The target was a bacterial universal stress protein: MIKTILIPTDGSAYSRYAVEYAVDLCAALKADLVLVSVVDVRFDMYDVYSEFHSPVRIEEVIREQMSKALDKQAAEIQGREIKVRKILKVGDVINEILTVVKEEGIDLIVIGTHGRKGVSRFLLGSTTEKLVRSAPCPVLTVRPPEEK

The starting design was an 80-residue minibinder: GYEIYRKKSSDVKEILKELEKLLKKSSDEEFFFRVRIDVKDIKAIASILELVSKFPKFTIYIHLNFDDDEVLFILQYPKN

Here is the predicted structure of the unmutated complex.
């Protein structure tokens, strides 16, 4: 029985289709939704090395930006008849997702495959394969239709 | 791998029956269950997910492609 669904999100417009699909699934399954965002400072620090004095300040800025994006996305689905929780993690994407799966009793992971620039690494990348092989629950990937 | 191809989602009961048969039969080998289904049919997809969730021993990956109305299942077993 699927009672709790997890969807990793970066809060972008590209992730919205998968989030809406997860919301529709939650309504049909009478399941709760957990939105999770993971900040991986190992990759984000390359973009900001030249402008910042301290790694701690960089992490704080990125964390605040992601927290605001997560809040906005959760607010956009408020009014749907489902329970929604928000979780922000900092660390390795796969390890943090698996930690949330265990701690929150997640029964299904939903991943959007449409990334920035129209290419997602979740479906064909080592990250998705690693998640699928390590997850104690099913993983559902959603590829939205191309516009035109 | 093992592949099943359907043109429409009207046969959701048959899809579930065949999928359950494969999930109960599955042993040591990786197989693929591939079906064409209306992925906008949330109730059909929810039924498939409920069935799959009953088999927690398997590594289960489900791909929905809305351009082709296709559901791709990749069922993998852990190596010994």
């Amino acid at each position: 029985m699927i009672k709790t669904i997890l969807i990793p999100t970066d809060g972008s417009a590209y992730s919205r289709y998968a989030v809406e699909y997860a919301v529709d699934l939650c309504a049909a399954l009478k399941a709760d939704l957990v939105l999770v965002s993971v900040v991986d400072v190992r990759f984000d620090m390359y973009d900001v090395y030249s402008e910042f004095h301290s790694p701690v300040r960089i992490e704080e800025v990125i964390r605040e930006q992601m927290s605001k994006a997560l809040d906005k996305q959760a607010a956009e689905i408020q009014g749907r008849e489902i329970k929604v929780r928000k979780i922000l993690k900092v660390g390795d994407v796969i390890n943090e997702i698996l930690t949330v799966v265990k701690e929150e009793g997640i029964d299904l992971i939903v991943i959007g495959t449409h990334g920035r620039k129209g290419v997602s690494r979740f479906l064909l990348g080592s990250t998705t394969e690693k998640l699928v092989r390590s997850a104690p629950c099913p993983v559902l990937t959603v590829r939205p239709p191309e516009e035109k | 791998g093992y592949e099943i191809y359907r043109k429409k989602s009207s046969d959701v009961k048959e899809i579930l029956k065949e999928l359950e048969k494969l999930l109960k039969k599955s042993s040591d080998e990786e197989f693929f269950f591939r079906v064409r289904i209306d992925v906008k049919d949330i109730k059909a997809i929810a039924s498939i997910l409920e069935l799959v969730s009953k088999f927690p021993k398997f590594t289960i990956y489900i791909h929905l492609n809305f351009d082709d109305d296709e559901v791709l299942f990749i069922l993998q077993y852990p190596k010994n």

At the site, the binder's third strand paired with the target's strand from Val139 to Arg143, while its second helix lay against a largely nonpolar patch formed by the target's Ile2, Tyr21, Leu25, Leu29 and Leu108. Below, residues numbered 39 to 80 are the binder's, and all others are the target's. All structures were predicted, and all outcomes were computed at the interface rather than measured.

## Step 1: Position 64

Phenylalanine went in place of Leu64, a strand residue touching the target's Tyr21, Leu140 and Val142. With this change, predicted affinity slipped below the starting baseline. The ring lost Val142 and the backbone hydrogen bond with Arg143, suggesting that its bulk disturbed the strand pairing.

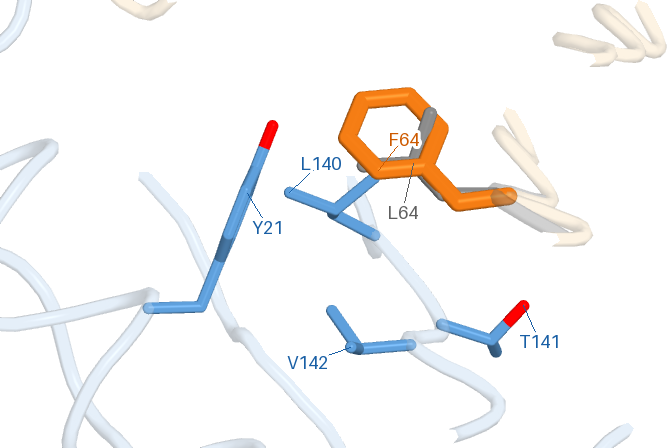
Phenylalanine (orange, new) in place of Leu64 (gray, old), with the target's Tyr21, Leu140 and Val142 in blue. The close-ups each come from a single predicted structure, whose polar contacts are dashed; the discussion ignores those that don't recur across predictions.

## Step 2: Position 64 again

Methionine was tried in place of the same Leu64. My guess from the prediction is that it left binding unchanged. It also lost Val142 but kept the backbone bonds with Thr141 and Arg143, perhaps because a flexible chain fitted more easily than a ring. Leucine stayed.

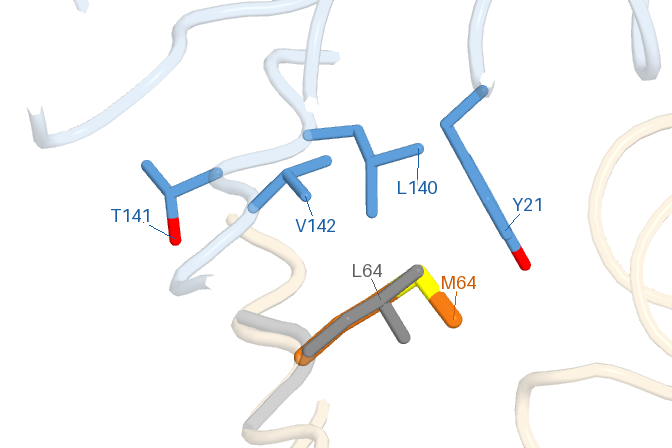
Methionine in place of Leu64, with the target's Tyr21, Leu140 and Val142.

## Step 3: Position 66

Tyrosine went in place of Phe66, a loop residue lying against Tyr17, Tyr21, Val142, Pro144 and Pro145. Here's my read: probably a gain in modelled affinity, and this became the baseline. Tyrosine kept those neighbours except Tyr21, and elsewhere Tyr61 gained a hydrogen bond to Arg133. The new hydroxyl had no evident partner, so the cause was unclear.

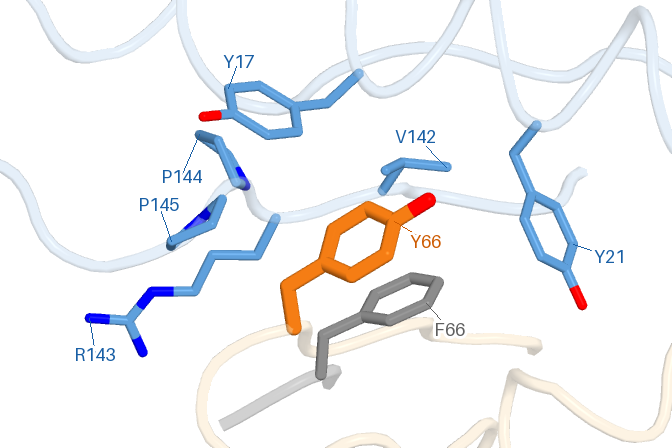
Tyrosine in place of Phe66, with the target's Tyr17, Tyr21 and Val142 through Pro145.

## Step 4: Positions 42, 50 and 62

This step put alanine in place of Ile42, lysine in place of Glu50 and valine in place of Ile62. Ile42 had touched Tyr21 and Asp24, and Ile62 had touched Val139 and Leu140. Glu50 had met Met1 and Leu29 and hydrogen-bonded to the backbone of Ile2.

Where these changes were made, predicted affinity fell sharply. Ala42 lost Tyr21, Lys50 kept only Leu29, and Val62 maintained the strand pairing. A loosened helix seemed the likely cause, though no change was isolated.

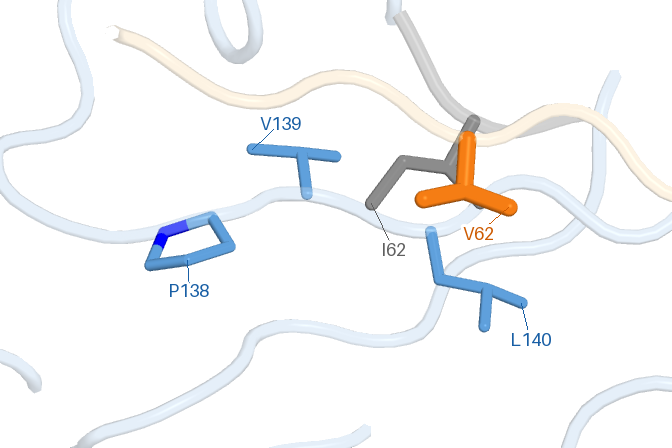
Valine in place of Ile62, with the target's Pro138, Val139 and Leu140.

## Step 5: Positions 61, 64 and 65

Histidine went in place of Tyr61, alanine in place of Leu64 and aspartate in place of Asn65. Tyr61 had touched Val132 and hydrogen-bonded to Glu129 and Arg133, Leu64 had rested on Tyr21 and Val142, and Asn65 had grazed Arg143.

Going by the prediction, my guess is that the trio strengthened binding, and it became the baseline. His61 hydrogen-bonded to Thr141, Ala64 kept Tyr21 and its backbone bonds, and Asp65 formed a salt bridge with Arg143. Better polar matching along the strand plausibly helped, but this step alone could not divide the credit.

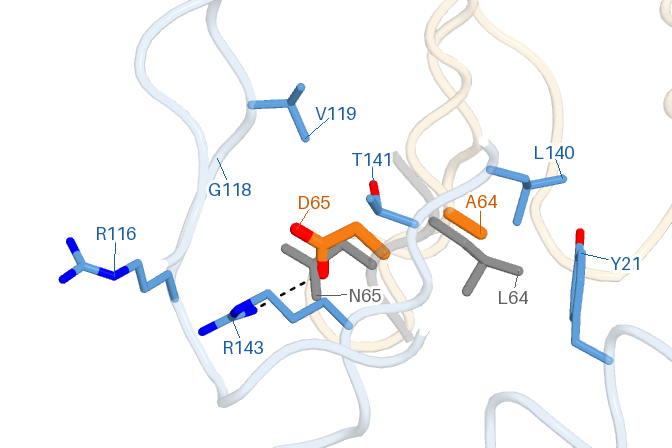
Alanine in place of Leu64 and aspartate in place of Asn65, with the target's Tyr21, Thr141 and Arg143.

## Step 6: Position 53

Aspartate went in place of Ser53, a helix residue touching Ile2. I read this as a probable loss in computed affinity. Aspartate traded that contact for a hydrogen bond to the backbone of Met1, while Ile60 and His61 lost their bonds to the target's strand. A charge beside the nonpolar patch may have shifted the binder.

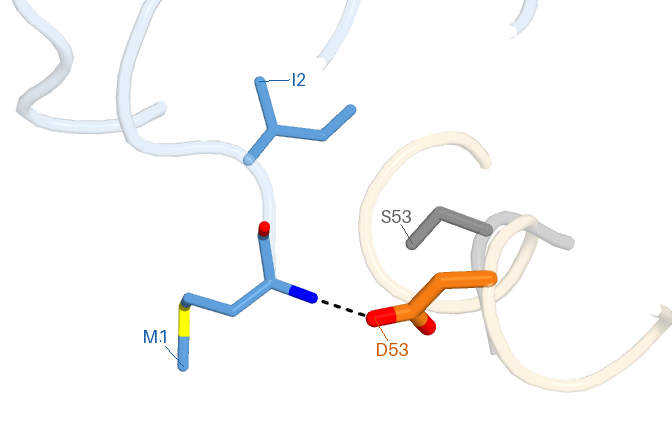
Aspartate in place of Ser53, with the target's Met1 and Ile2.

## Step 7: Position 46

Methionine went in place of Ala46, which faced Leu29 from the helix. Here predicted affinity slipped. Methionine still met Leu29, but despite new contacts elsewhere, Val39 and Ile42 stopped resting on Tyr21, and Leu49 left Leu25. The longer chain probably nudged the helix from its seat.

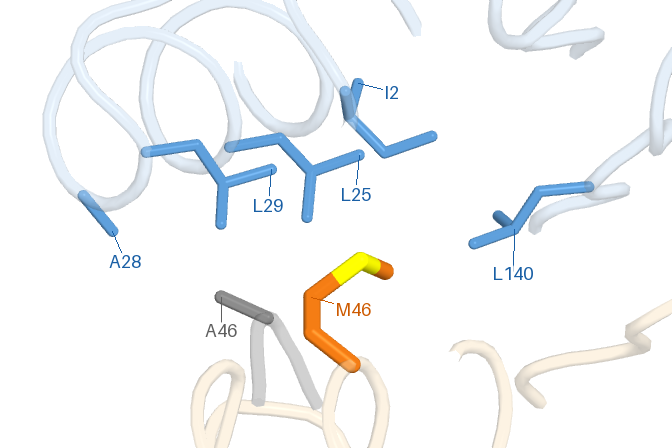
Methionine in place of Ala46, with the target's Leu25, Ala28 and Leu29.

## Step 8: Position 62

Valine alone went in place of Ile62, which touched Leu140 and paired with Val139 and Thr141. My guess is that modelled binding was unchanged, and isoleucine stayed. Valine kept all these contacts, as suits another beta-branched, strand-favoring residue. This pointed toward the helix changes as the trouble in step 4, although that baseline differed.

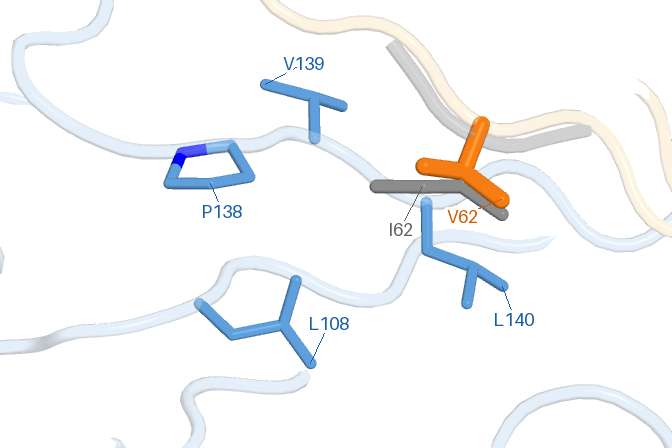
Valine in place of Ile62, with the target's Leu108, Val139 and Leu140.

## Step 9: Positions 39, 50 and 66

The changes were threonine in place of Val39, phenylalanine in place of Glu50 and leucine in place of Tyr66. Val39 had touched Tyr21, Glu50 had held Leu29 and the Ile2 backbone, and Tyr66 had lain against Tyr21, Val142, Pro144 and Pro145.

My read on the set: probably a loss in predicted affinity. Thr39 kept only its backbone bond to Tyr21, Phe50 found no lasting partner, and Leu66 retained tyrosine's neighbours. As in step 4, losing glutamate's hydrogen bond was a plausible but unproven cause.

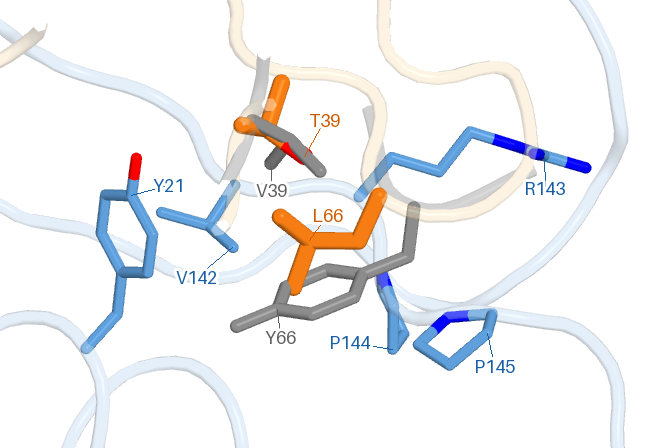
Leucine in place of Tyr66 and threonine in place of Val39, with the target's Tyr21 and Val142 through Pro145.

## Step 10: Position 61

Phenylalanine went in place of His61, which touched Val132 and hydrogen-bonded to Thr141. With that change, computed affinity dropped. The new ring touched both residues but had no polar atom for the hydrogen bond, which likely explained the loss.

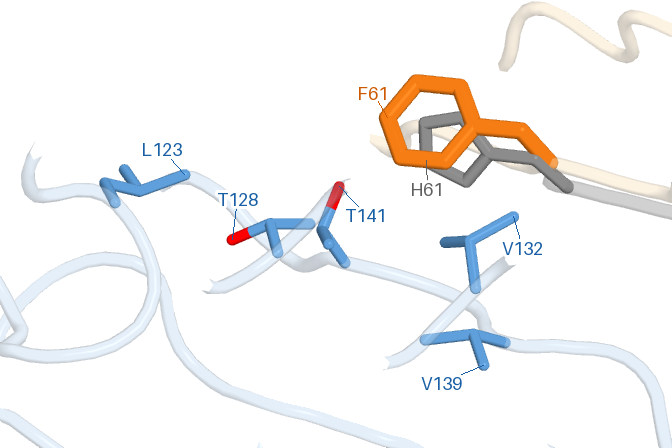
Phenylalanine in place of His61, with the target's Val132 and Thr141.

## Step 11: Positions 45, 60 and 80

This step put phenylalanine in place of Ile45, valine in place of Ile60 and aspartate in place of Asn80. Ile45 had brushed Tyr21 and Leu25, Ile60 had met Pro138 and paired with Val139, and Asn80 had scarcely reached Arg133.

My guess from the model is that binding stayed level, and the baseline stood. Phe45 settled against Tyr21, Leu25 and Leu140, while Val60 and Asp80 behaved like their predecessors. Leu49 lost Leu25 and Ser53 lost Ile2, perhaps cancelling any benefit.

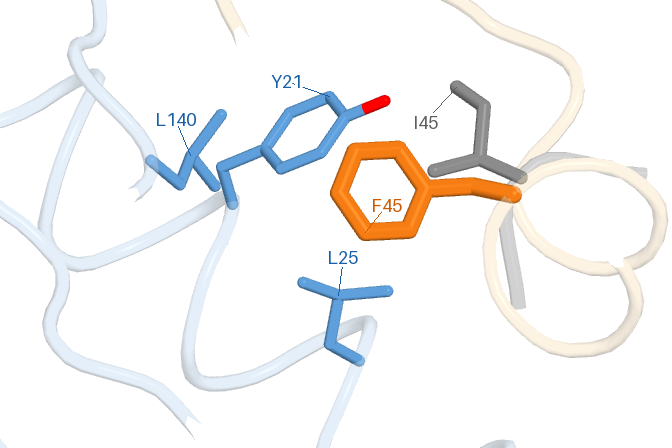
Phenylalanine in place of Ile45, with the target's Tyr21, Leu25 and Leu140.

## Step 12: Position 67

Lysine went in place of Asp67, a loop residue that formed a salt bridge with Arg143 but sat near the negative Glu146. Here's my read: probably no real difference in predicted affinity, so aspartate stayed. Lysine bridged to Glu146 but sat near the positive Arg143, apparently swapping one compromise for another.

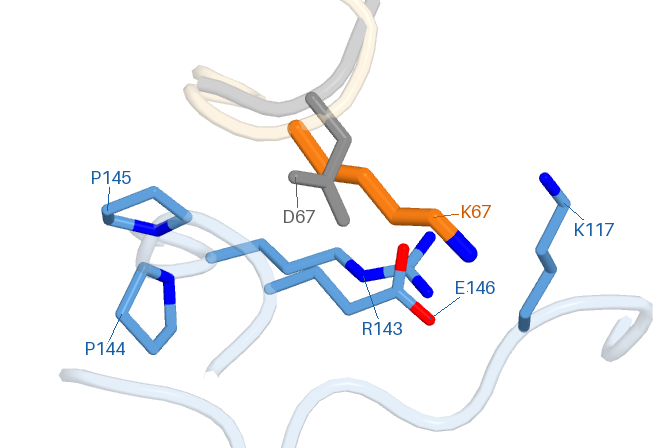
Lysine in place of Asp67, with the target's Arg143 and Glu146.

## Step 13: Position 62 again

Methionine went in place of Ile62, the strand residue over Leu140. Where this change was made, expected affinity slipped. Methionine kept Leu140, but the backbone pairing with Val139 disappeared, as did His61's bond to Thr141. An unbranched chain may have supported the strand less well than isoleucine or valine.

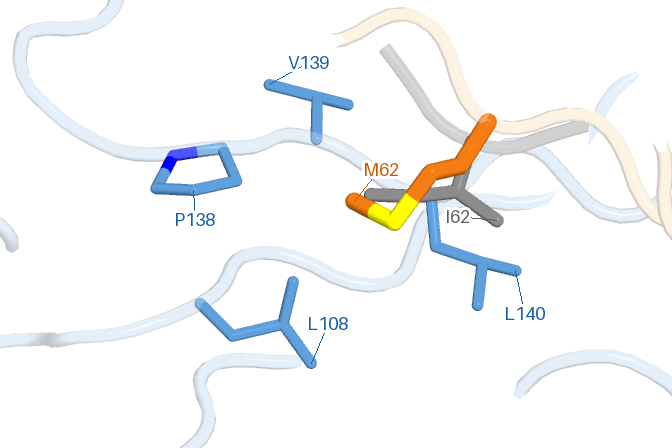
Methionine in place of Ile62, with the target's Leu108, Val139 and Leu140.

## Step 14: Position 72

Phenylalanine went in place of Leu72, a fourth-strand residue with no persistent target contact. My guess, following the prediction, is that it weakened binding. Phenylalanine made no lasting contact either, and although Val39 stopped resting on Tyr21, the contacts did not explain the result.

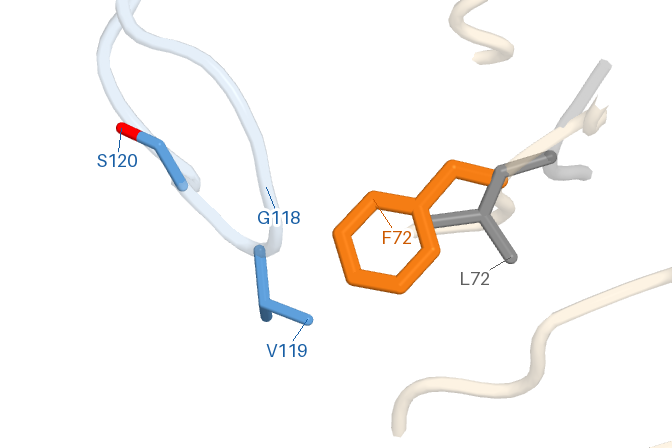
Phenylalanine in place of Leu72, with the target's Gly118, Val119 and Ser120.

## Step 15: Positions 62, 65 and 79

Tyrosine went in place of Ile62, serine in place of Asp65 and isoleucine in place of Lys79. Ile62 had touched Leu140, Asp65 had bridged to Arg143, and Lys79 had skimmed Ala135 and Pro136.

I read these together as probably a large loss in computed affinity. Tyr62 added contacts with Leu108, Pro138 and Val139, but Leu49 lost Leu108, Ser65 lacked the salt bridge, and Ile79 had no stable partner. Crowding and the missing charge could both have contributed.

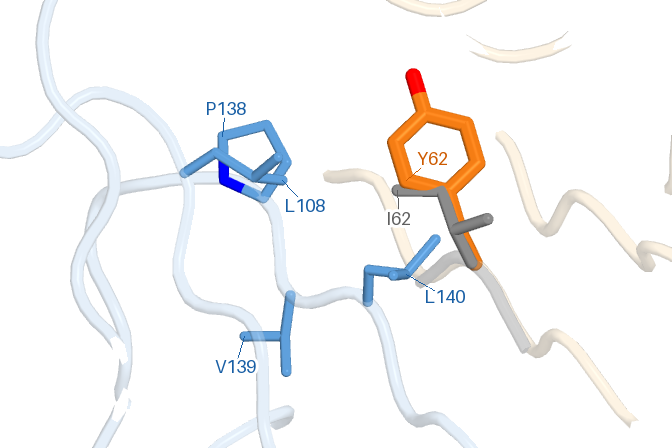
Tyrosine in place of Ile62, with the target's Leu108 and Pro138 through Leu140.

## Step 16: Position 61 again

Tyrosine, the starting residue, went in place of His61, the partner of Val132 and Thr141. With this reversal, predicted affinity declined. Like phenylalanine, tyrosine touched both without the hydrogen bond. It had made that bond in the starting design, but histidine seemed better placed in this baseline and likely contributed to the gain in step 5.

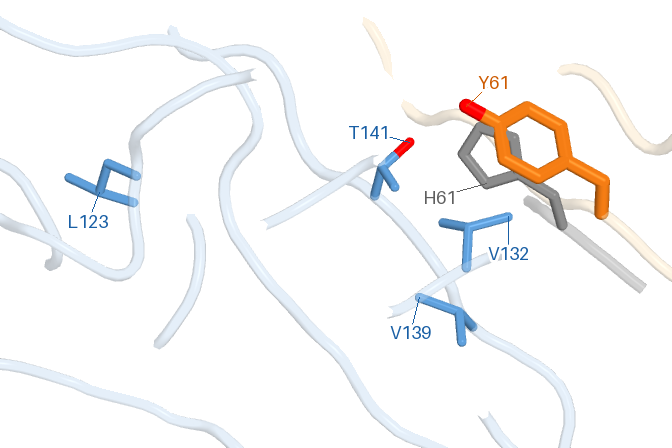
Tyrosine in place of His61, with the target's Val132 and Thr141.

## Step 17: Position 49

Tyrosine went in place of Leu49, a helix residue nestled among Ile2, Leu25 and Leu108. My guess is that it greatly weakened modelled binding. Tyrosine reached Pro138 and hydrogen-bonded to the Asp107 backbone but left Leu25, and Ile60 lost its pairing with Val139. The ring was probably too large or too polar for this hollow.

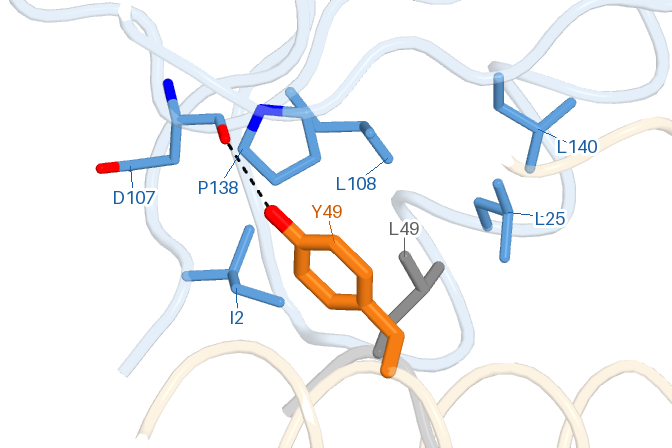
Tyrosine in place of Leu49, with the target's Ile2, Leu25, Asp107 and Leu108.

## The resulting design

The best design came from step 5 and was predicted to bind far better than the start. It carried His61, Ala64, Asp65 and Tyr66: GYEIYRKKSSDVKEILKELEKLLKKSSDEEFFFRVRIDVKDIKAIASILELVSKFPKFTIHIHADYDDDEVLFILQYPKN

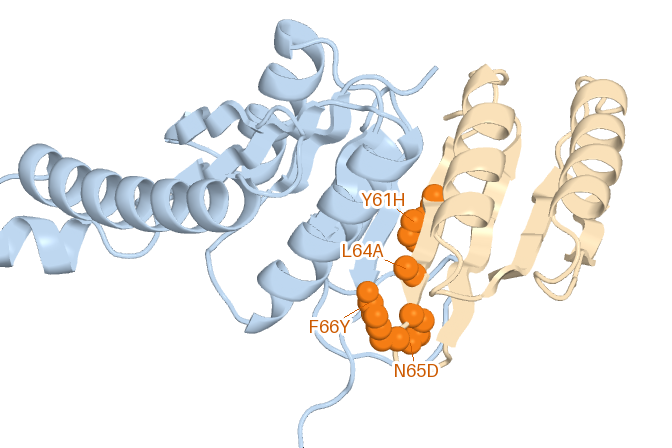
The final complex, with the target pale blue, the binder pale orange and the changed side chains as orange spheres.

The predictions favored intact backbone pairing between binder positions 60 to 66 and the target's Val139 to Arg143. Along that stretch they preferred histidine at 61 for its bond to Thr141, isoleucine or valine at 62, and tyrosine over phenylalanine at 66. Alanine at 64 and an aspartate at 65 facing Arg143 belonged to the best combination, though neither was tested alone. Position 67 accepted either charge.

On the helix, the predictions favored a small residue at 46, leucine at 49 and serine over aspartate at 53, with less direct support for Ile42 and Glu50. They argued against aromatic rings at 49, 64 and 72, and against methionine at 46 or 62. Extra bulk often made new contacts, but it tended to cost those that seated the helix and paired the strand.